The starting design is an 82-residue helical minibinder that lies against several strands and a neighbouring loop of its target, a cerato-platanin from Fomitopsidaceae.

Target sequence: MRVSVLSSLTALAMSTLVFAQITPPIYDEVSFSSKYTDTNASVDTLTCGDQLAAEGYATVGAIPGNIAGFANITSADSSLCGKCYVLEYAGAFLTVRVVDTAGDGFVVTKGAYETLTGNQTPIPPSVDARVLEGPTSC

Starting binder sequence: QISLRLKRRYIRAFKRNYREIKRYASRRTLRKLRRAYRRLKRNPKSDKRFKRLYRALRKFPKSKGLTPENSALAQALDSASQ

Computed backbone of the complex, before any changes:
Amino acid sequence: MRVSVLSSLTALAMSTLVFAQITPPIYDEVSFSSKYTDTNASVDTLTCGDQLAAEGYATVGAIPGNIAGFANITSADSSLCGKCYVLEYAGAFLTVRVVDTAGDGFVVTKGAYETLTGNQTPIPPSVDARVLEGPTSC
Amino acid sequence: QISLRLKRRYIRAFKRNYREIKRYASRRTLRKLRRAYRRLKRNPKSDKRFKRLYRALRKFPKSKGLTPENSALAQALDSASQ
């Protein structure tokens, strides 16, 4: 045999340039609703209700933390049900547990929203908050 | 409630970019940043100490025109929240 194979090794040397990628911060809308103020409401009113009941929470008020609706929860068996997100707006922080669907972004209680938006007057109907972390276990 | 992983990322971002911080920070700003960094390192689980470092580190690059395109610190801060 007189055939030598020499050129295939040259192609491998050119294949790996690793470029650092600038990763933009993640933002999402945060608004508020009165839906979660009825602390005696059954968890069955929430998209994640079956999972919450299985965890031993019967009512909205029994769920620990600041609960929220989240647009990325699209069904009762979403893997996001019960997960926490850390939100930051203008130096204020809010950790939410997502338990329900929403039309857009995060929907929180008015009290939680005021923690996030602070001293704004008038209170805006929504803000774009930075999503620092999530989904995580609470 | 803020994870130790996120807090450690900000500690690392400060440590790895300290030369840039020292280069651009005023004497007062550098003192504030170093204090917040040391306090968080001493108690890495503290949400309060993390928030203090976070606020100072987010404010400082903006005041100096440092962006992810021209600053490793600004890029590291954007990446740390992933």

All structures and binding changes here come from a computer model's assessment of each variant's interface, not from measurement.

The binder's third helix sets Tyr54 against target Glu88, Phe93 and Leu132, and Arg55 against target Gly91. At the binder's N-terminus, Ile2 rests on target Val86 and Phe93, while Ser3 hydrogen-bonds to target Glu133. At its other end, Asp78 forms a salt bridge with target Arg130, and Gln82 meets the target loop around Pro24. Every mutation is in the binder, and each candidate is compared with the parent sequence, the best design up to that point.

Problem: What does Lys45Arg, in a binder loop, do?

Solution: It is predicted to be neutral. Neither side chain holds a lasting contact with the target, and the positive charge is conserved. The parent sequence stays.

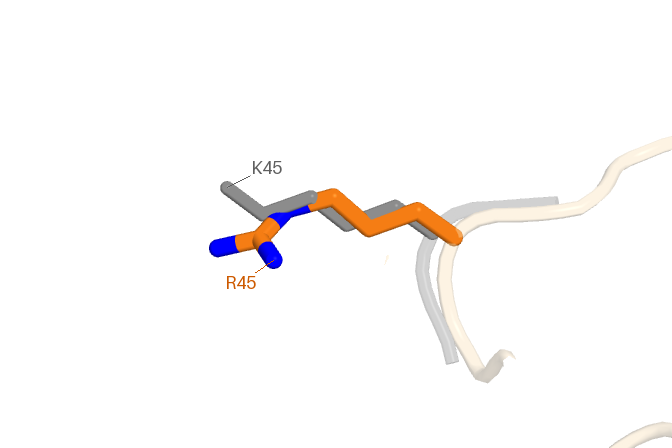
Lys45Arg, with the old side chain in gray and the new in orange; target residues, blue in close-ups, are too distant to appear here. Only one of the repeated predictions is pictured each time, with dashes for its possible hydrogen bonds; the text counts only contacts that most of the models share.

Problem: How does the combination Leu6Phe/Arg16Ala/Leu33Ile/Asp78Glu fare?

Solution: It is predicted to be strongly deleterious, and the binder can no longer be placed reliably. In the parent sequence, Leu6 leans on target Glu133 and Asp78 engages target Pro25 and Arg130, while Arg16 and Leu33 lie outside the interface. Larger side chains at 6 and 78 may fit poorly, but no single mutation can be blamed.

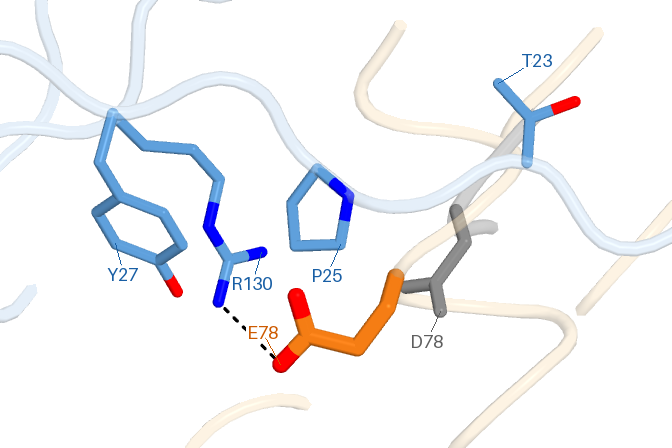
Asp78Glu with target Thr23, Pro25, Tyr27 and Arg130.

Problem: What follows from removing a loop charge with Glu69Ala?

Solution: The predicted effect is neutral, and the mutation is not kept. Glu69 rests against target Ile22, whereas alanine only grazes target Phe19. Hydrogen bonds from binder Leu77 and Ser81 to target Arg130 also go, suggesting that they are dispensable.

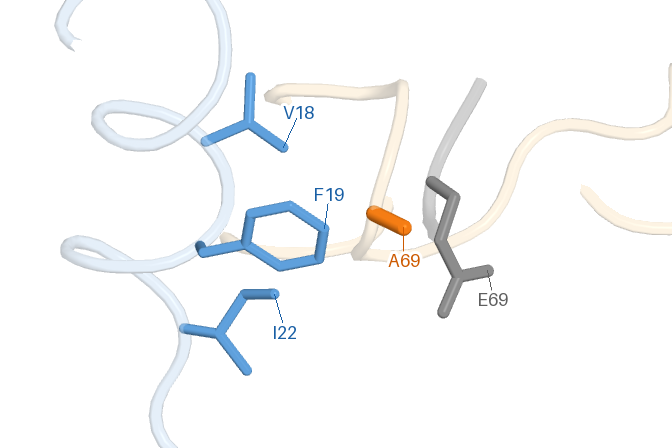
Glu69Ala with target Val18, Phe19 and Ile22.

Problem: What about Lys64Ala, in the third helix?

Solution: This is expected to help, and it joins the parent sequence. Neither residue steadily touches the target, so the effect is probably indirect, perhaps through alanine's preference for helices. Elsewhere, binder Arg58 gains a salt bridge with target Glu88, and binder Asp78 trades its salt bridge with target Arg130 for a backbone hydrogen bond.

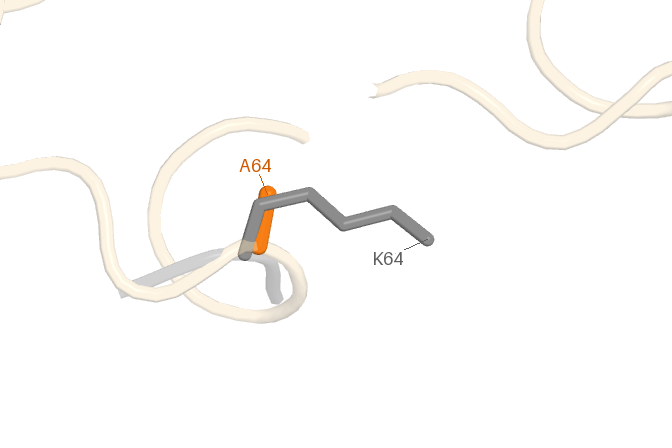
Lys64Ala, with no target residue near enough to draw.

Problem: How does Tyr54His, a smaller ring on the same helix, compare?

Solution: It is expected to hurt greatly. Histidine still hydrogen-bonds to target Glu88 and lies against Phe93 and Leu132, but it lacks the hydrogen bond that tyrosine now makes to target Arg130, and the binder shifts. The smaller, more polar ring plausibly fills this largely hydrophobic patch less well.

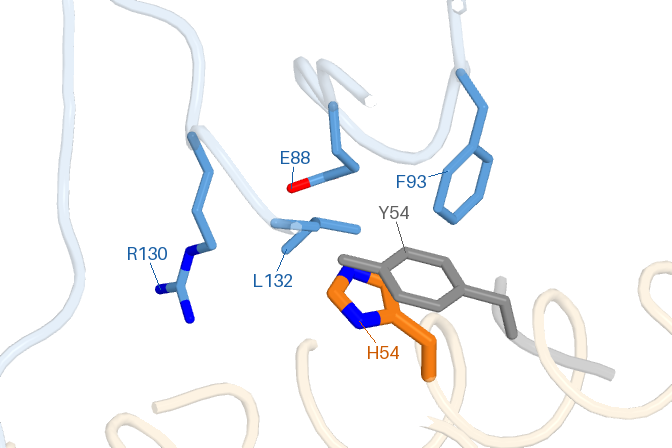
Tyr54His with target Glu88, Phe93, Arg130 and Leu132.

Problem: What happens with Gln1Trp at the N-terminus?

Solution: The mutation is predicted to be deleterious. Glutamine only brushes target Val86 and Thr95, while tryptophan reaches target Cys138 and makes a backbone hydrogen bond to Thr95. However, polar contacts to target Glu133, Glu88 and Arg130 are lost elsewhere, so the local gain may disturb the wider fit.

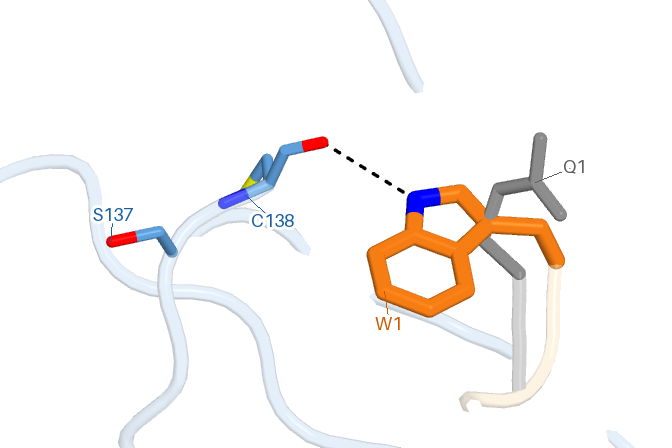
Gln1Trp with target Ser137 and Cys138.

Problem: How does the C-terminal tail respond to Ala80Pro?

Solution: This candidate is expected to hurt binding. Neither residue has a stable target contact, but the binder moves: its Ser81 lets go of target Arg130 and Leu132, and its Gln82 leaves target Ile26. Proline's restricted backbone probably misdirects the tail.

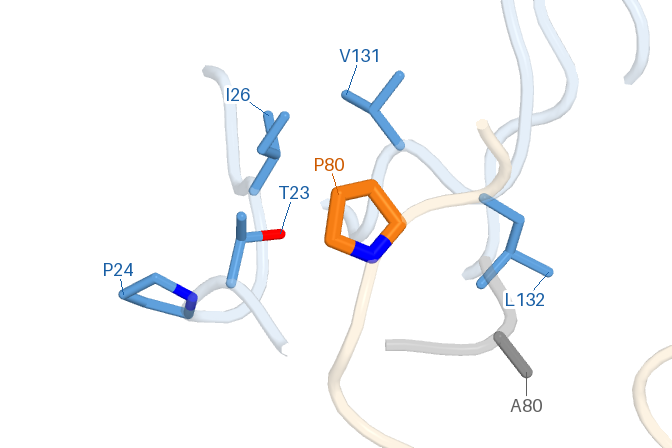
Ala80Pro, with the old binder overlaid on the new pose, near target Thr23, Pro24, Ile26, Val131 and Leu132.

Problem: What does the larger ring of Tyr54Trp bring?

Solution: It is predicted to be strongly deleterious, leaving no trustworthy binding arrangement. Tryptophan lacks the hydroxyl available to target Glu88 and may be too broad for the space by target Phe93 and Leu132. Together with histidine, it suggests that this site selects tyrosine's particular shape and chemistry.

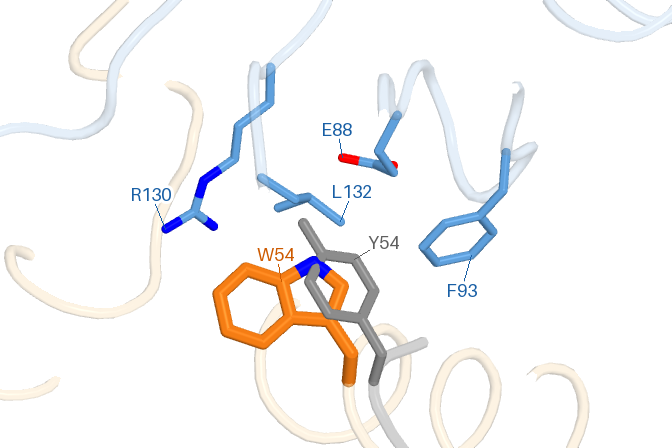
Tyr54Trp, overlaid on the earlier pose, with target Glu88, Phe93, Arg130 and Leu132.

Problem: What is the effect of Pro68Ala, in the loop after the third helix?

Solution: It is expected to hurt. Proline's light touch on target Ile22 disappears, as do the links from binder Arg58 to target Glu88 and from binder Leu77 to target Arg130. With so little direct contact, proline may matter mainly for loop shape.

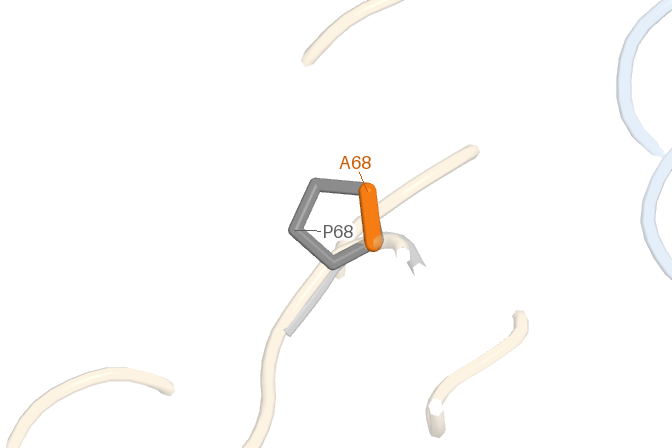
Pro68Ala, with the old binder overlaid on the new pose and no target residue in range.

Problem: And Pro68Leu, a bulkier choice at that position?

Solution: This too is predicted to be deleterious. Leucine skims target Ile22 and Pro25, and the same Arg58 and Leu77 links are lost. Since both small and large replacements fall short, proline's rigidity seems more important than size.

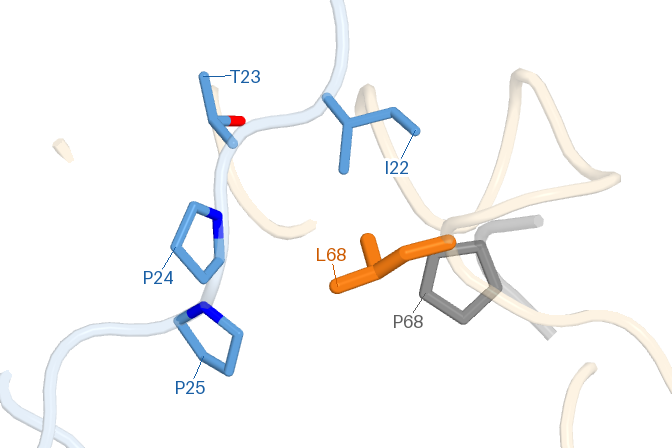
Pro68Leu with target Ile22, Thr23, Pro24 and Pro25.

Problem: How does Pro61Gln, within the third helix, turn out?

Solution: It is predicted to be beneficial and is carried forward. Position 61 has no persistent target contact before or after. Binder Arg58 exchanges its salt bridge with target Glu88 for packing against target Arg130, and backbone hydrogen bonds to Arg130 are lost. These contacts do not explain the gain, though removing a proline may regularize the helix.

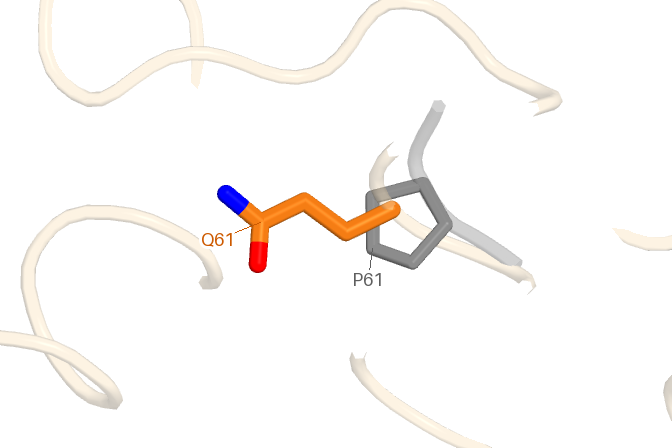
Pro61Gln, with no target residue close enough to show.

Problem: What comes of Ser3Tyr/Leu6His/Tyr54Trp/Gln82Phe?

Solution: The set is expected to hurt severely, and no dependable complex emerges. It replaces the residues meeting target Glu133 (Ser3 and Leu6), the Phe93 patch (Tyr54) and Ile26 (Gln82). Tyr54Trp was damaging alone and could suffice, so little can be inferred about the others.

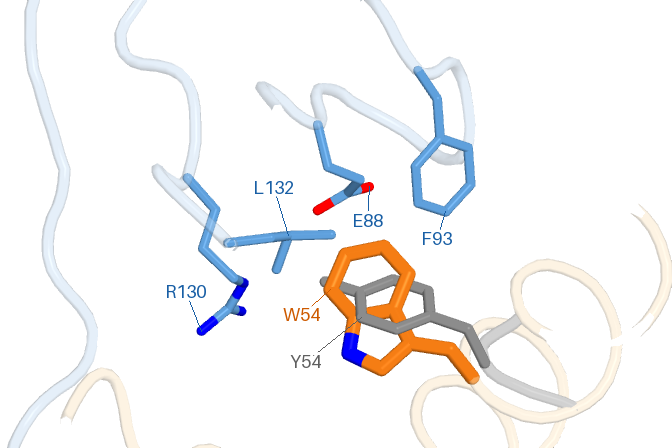
Tyr54Trp from this combination, overlaid on the earlier pose, with target Glu88, Phe93, Arg130 and Leu132.

Problem: What does Lys48Arg do in the third helix?

Solution: The prediction is neutral, so the parent sequence is unchanged. Both residues are positive, and neither engages the target steadily. Binder Leu6 loses touch with target Leu132 at no evident cost.

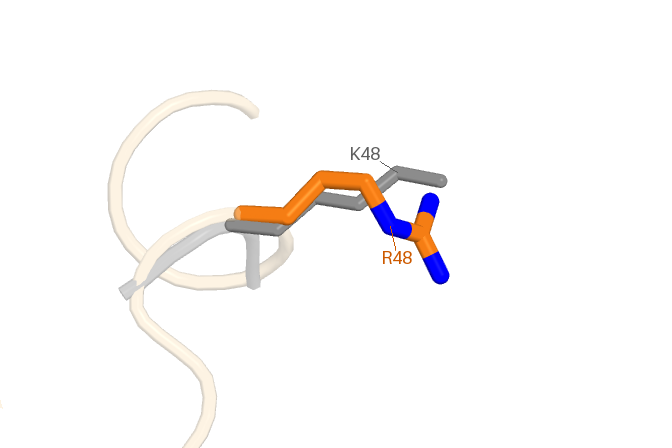
Lys48Arg, with no target residue within drawing distance.

Problem: How does Ile2Phe/Arg9Tyr/Tyr24Val/Lys48Arg compare?

Solution: It is predicted to be beneficial and becomes the parent sequence. Of the mutated positions, only 2 is at the interface, where phenylalanine takes over isoleucine's place on target Val86 and Phe93, a hydrophobic surface suited to a ring. In the tail, binder Ser81 gains hydrogen bonds to the backbone of target Val131 and Leu132, and binder Gln82 to that of target Pro24. Losses include the bond from binder Tyr54 to target Arg130. Lys48Arg was neutral alone, and the other mutations are not separated, so the credit belongs to the set.

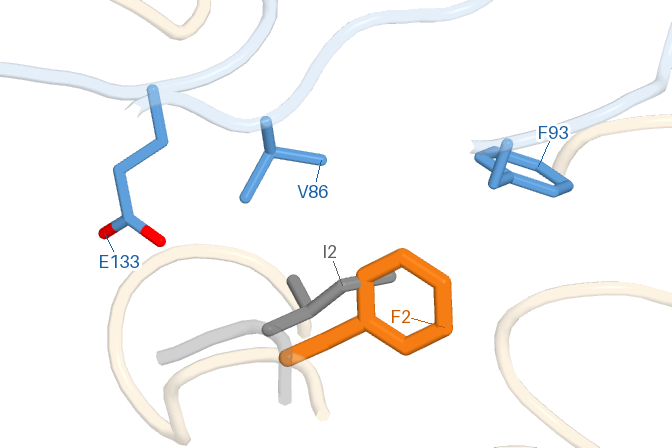
Ile2Phe with target Val86, Phe93 and Glu133.

Problem: What results from Ser3His, in the N-terminal loop?

Solution: A strongly deleterious effect is predicted, with the binder's position left uncertain. Serine's short hydroxyl side chain hydrogen-bonds to target Glu133. Histidine can also donate a hydrogen bond, but is probably too bulky to do so here.

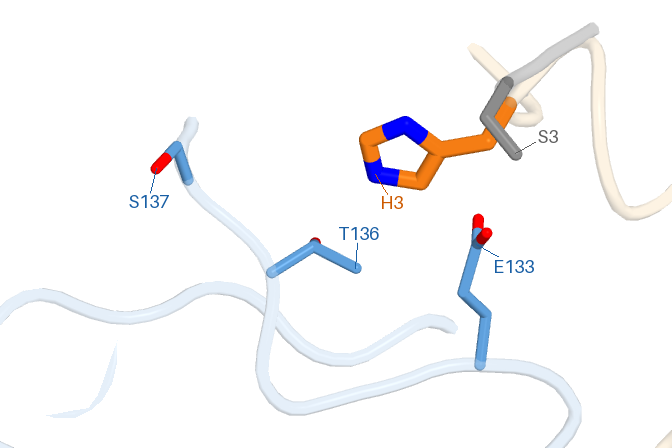
Ser3His, overlaid on the earlier pose, with target Glu133, Thr136 and Ser137.

Problem: What about Phe2Val/Ser3Arg/Arg5Tyr/Arg55Gln?

Solution: These mutations are expected to hurt greatly, and the model finds no convincing placement. They shrink the side chain on target Val86 and Phe93, replace a hydrogen-bond partner (Ser3) and a salt-bridge partner (Arg5) of target Glu133, and shorten the residue reaching target Gly91. Any of them could contribute.

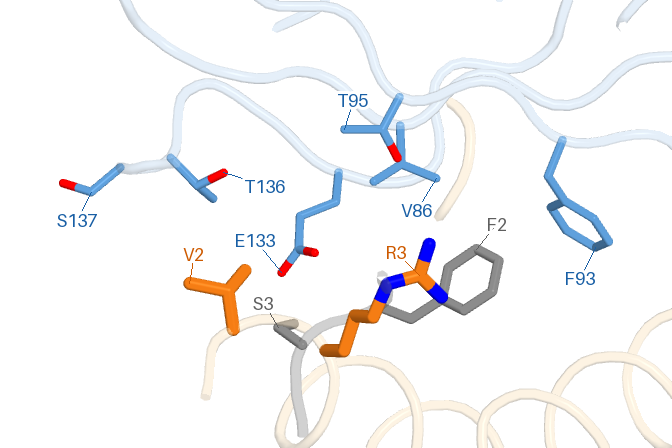
Ser3Arg and Phe2Val, overlaid on the earlier pose, with target residues including Val86, Phe93 and Glu133.

Problem: How does the third helix take Arg55Tyr?

Solution: The mutation is predicted to be strongly deleterious. Tyrosine still lies against target Gly91 but loses arginine's hydrogen bond to its backbone, which a long, flexible donor probably reaches more easily. The backbone pairing of binder Ser81 with target Leu132 also breaks.

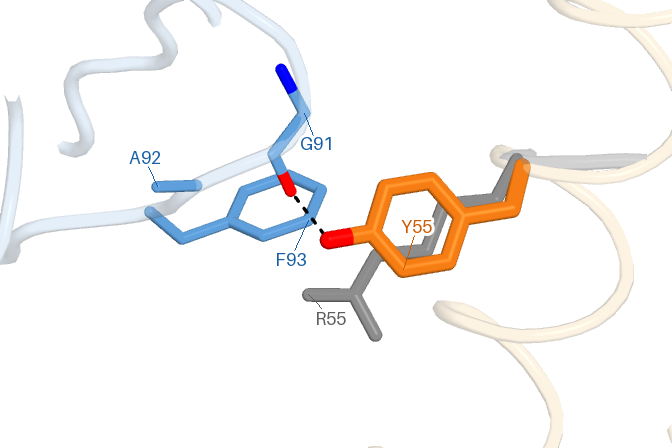
Arg55Tyr, with the old binder overlaid on the new pose, beside target Gly91, Ala92 and Phe93.

Problem: What does Gln82His do at the C-terminus?

Solution: It is expected to hurt a great deal. Histidine keeps the hydrogen bond to target Pro24 and the contact with Ile26, and adds Thr23, so local contacts do not explain the drop. The cause may lie at target Leu132, which loses both its packing with binder Leu6 and its backbone pairing with binder Ser81.

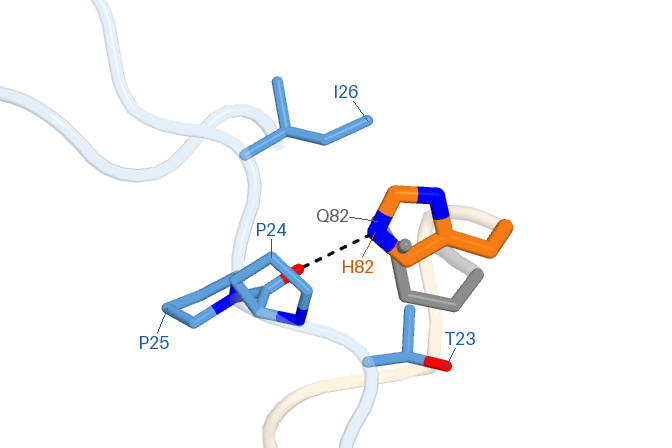
Gln82His with target Thr23, Pro24, Pro25 and Ile26.

The best design overall carries Ile2Phe/Arg9Tyr/Tyr24Val/Lys48Arg/Pro61Gln/Lys64Ala. Its interface is modelled with confidence and is predicted to be far better than the starting one.

Final binder sequence: QFSLRLKRYYIRAFKRNYREIKRVASRRTLRKLRRAYRRLKRNPKSDRRFKRLYRALRKFQKSAGLTPENSALAQALDSASQ

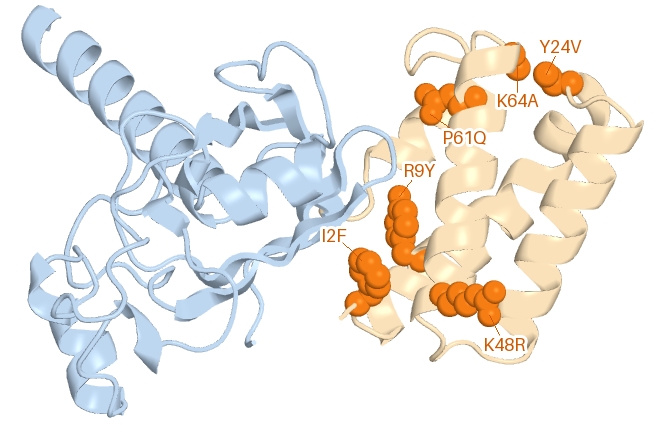
The final complex, with the target in pale blue, the binder in pale orange and side chains that differ from the start as orange spheres.

Against this target, the predictions favor hydrophobic cover for Val86, Phe93 and Leu132, supplied by binder Phe2, Leu6, Phe50 and Tyr54. Position 54 prefers tyrosine, which also bonds to target Glu88, over histidine or tryptophan. Around this core they favor well-placed polar groups: a small Ser3 and a positive Arg5 for target Glu133, Arg55 for the backbone of target Gly91, Asp78 for target Arg130, and Ser81 and Gln82 for the target backbone at Val131, Leu132 and Pro24.

Away from the contacts, the predictions favor helix-friendly residues at binder positions 61 and 64, and proline in the loop at 68. They argue against proline at 80 and against the ring-bearing replacements tried at 1, 3, 55 and 82, even where those add a local contact.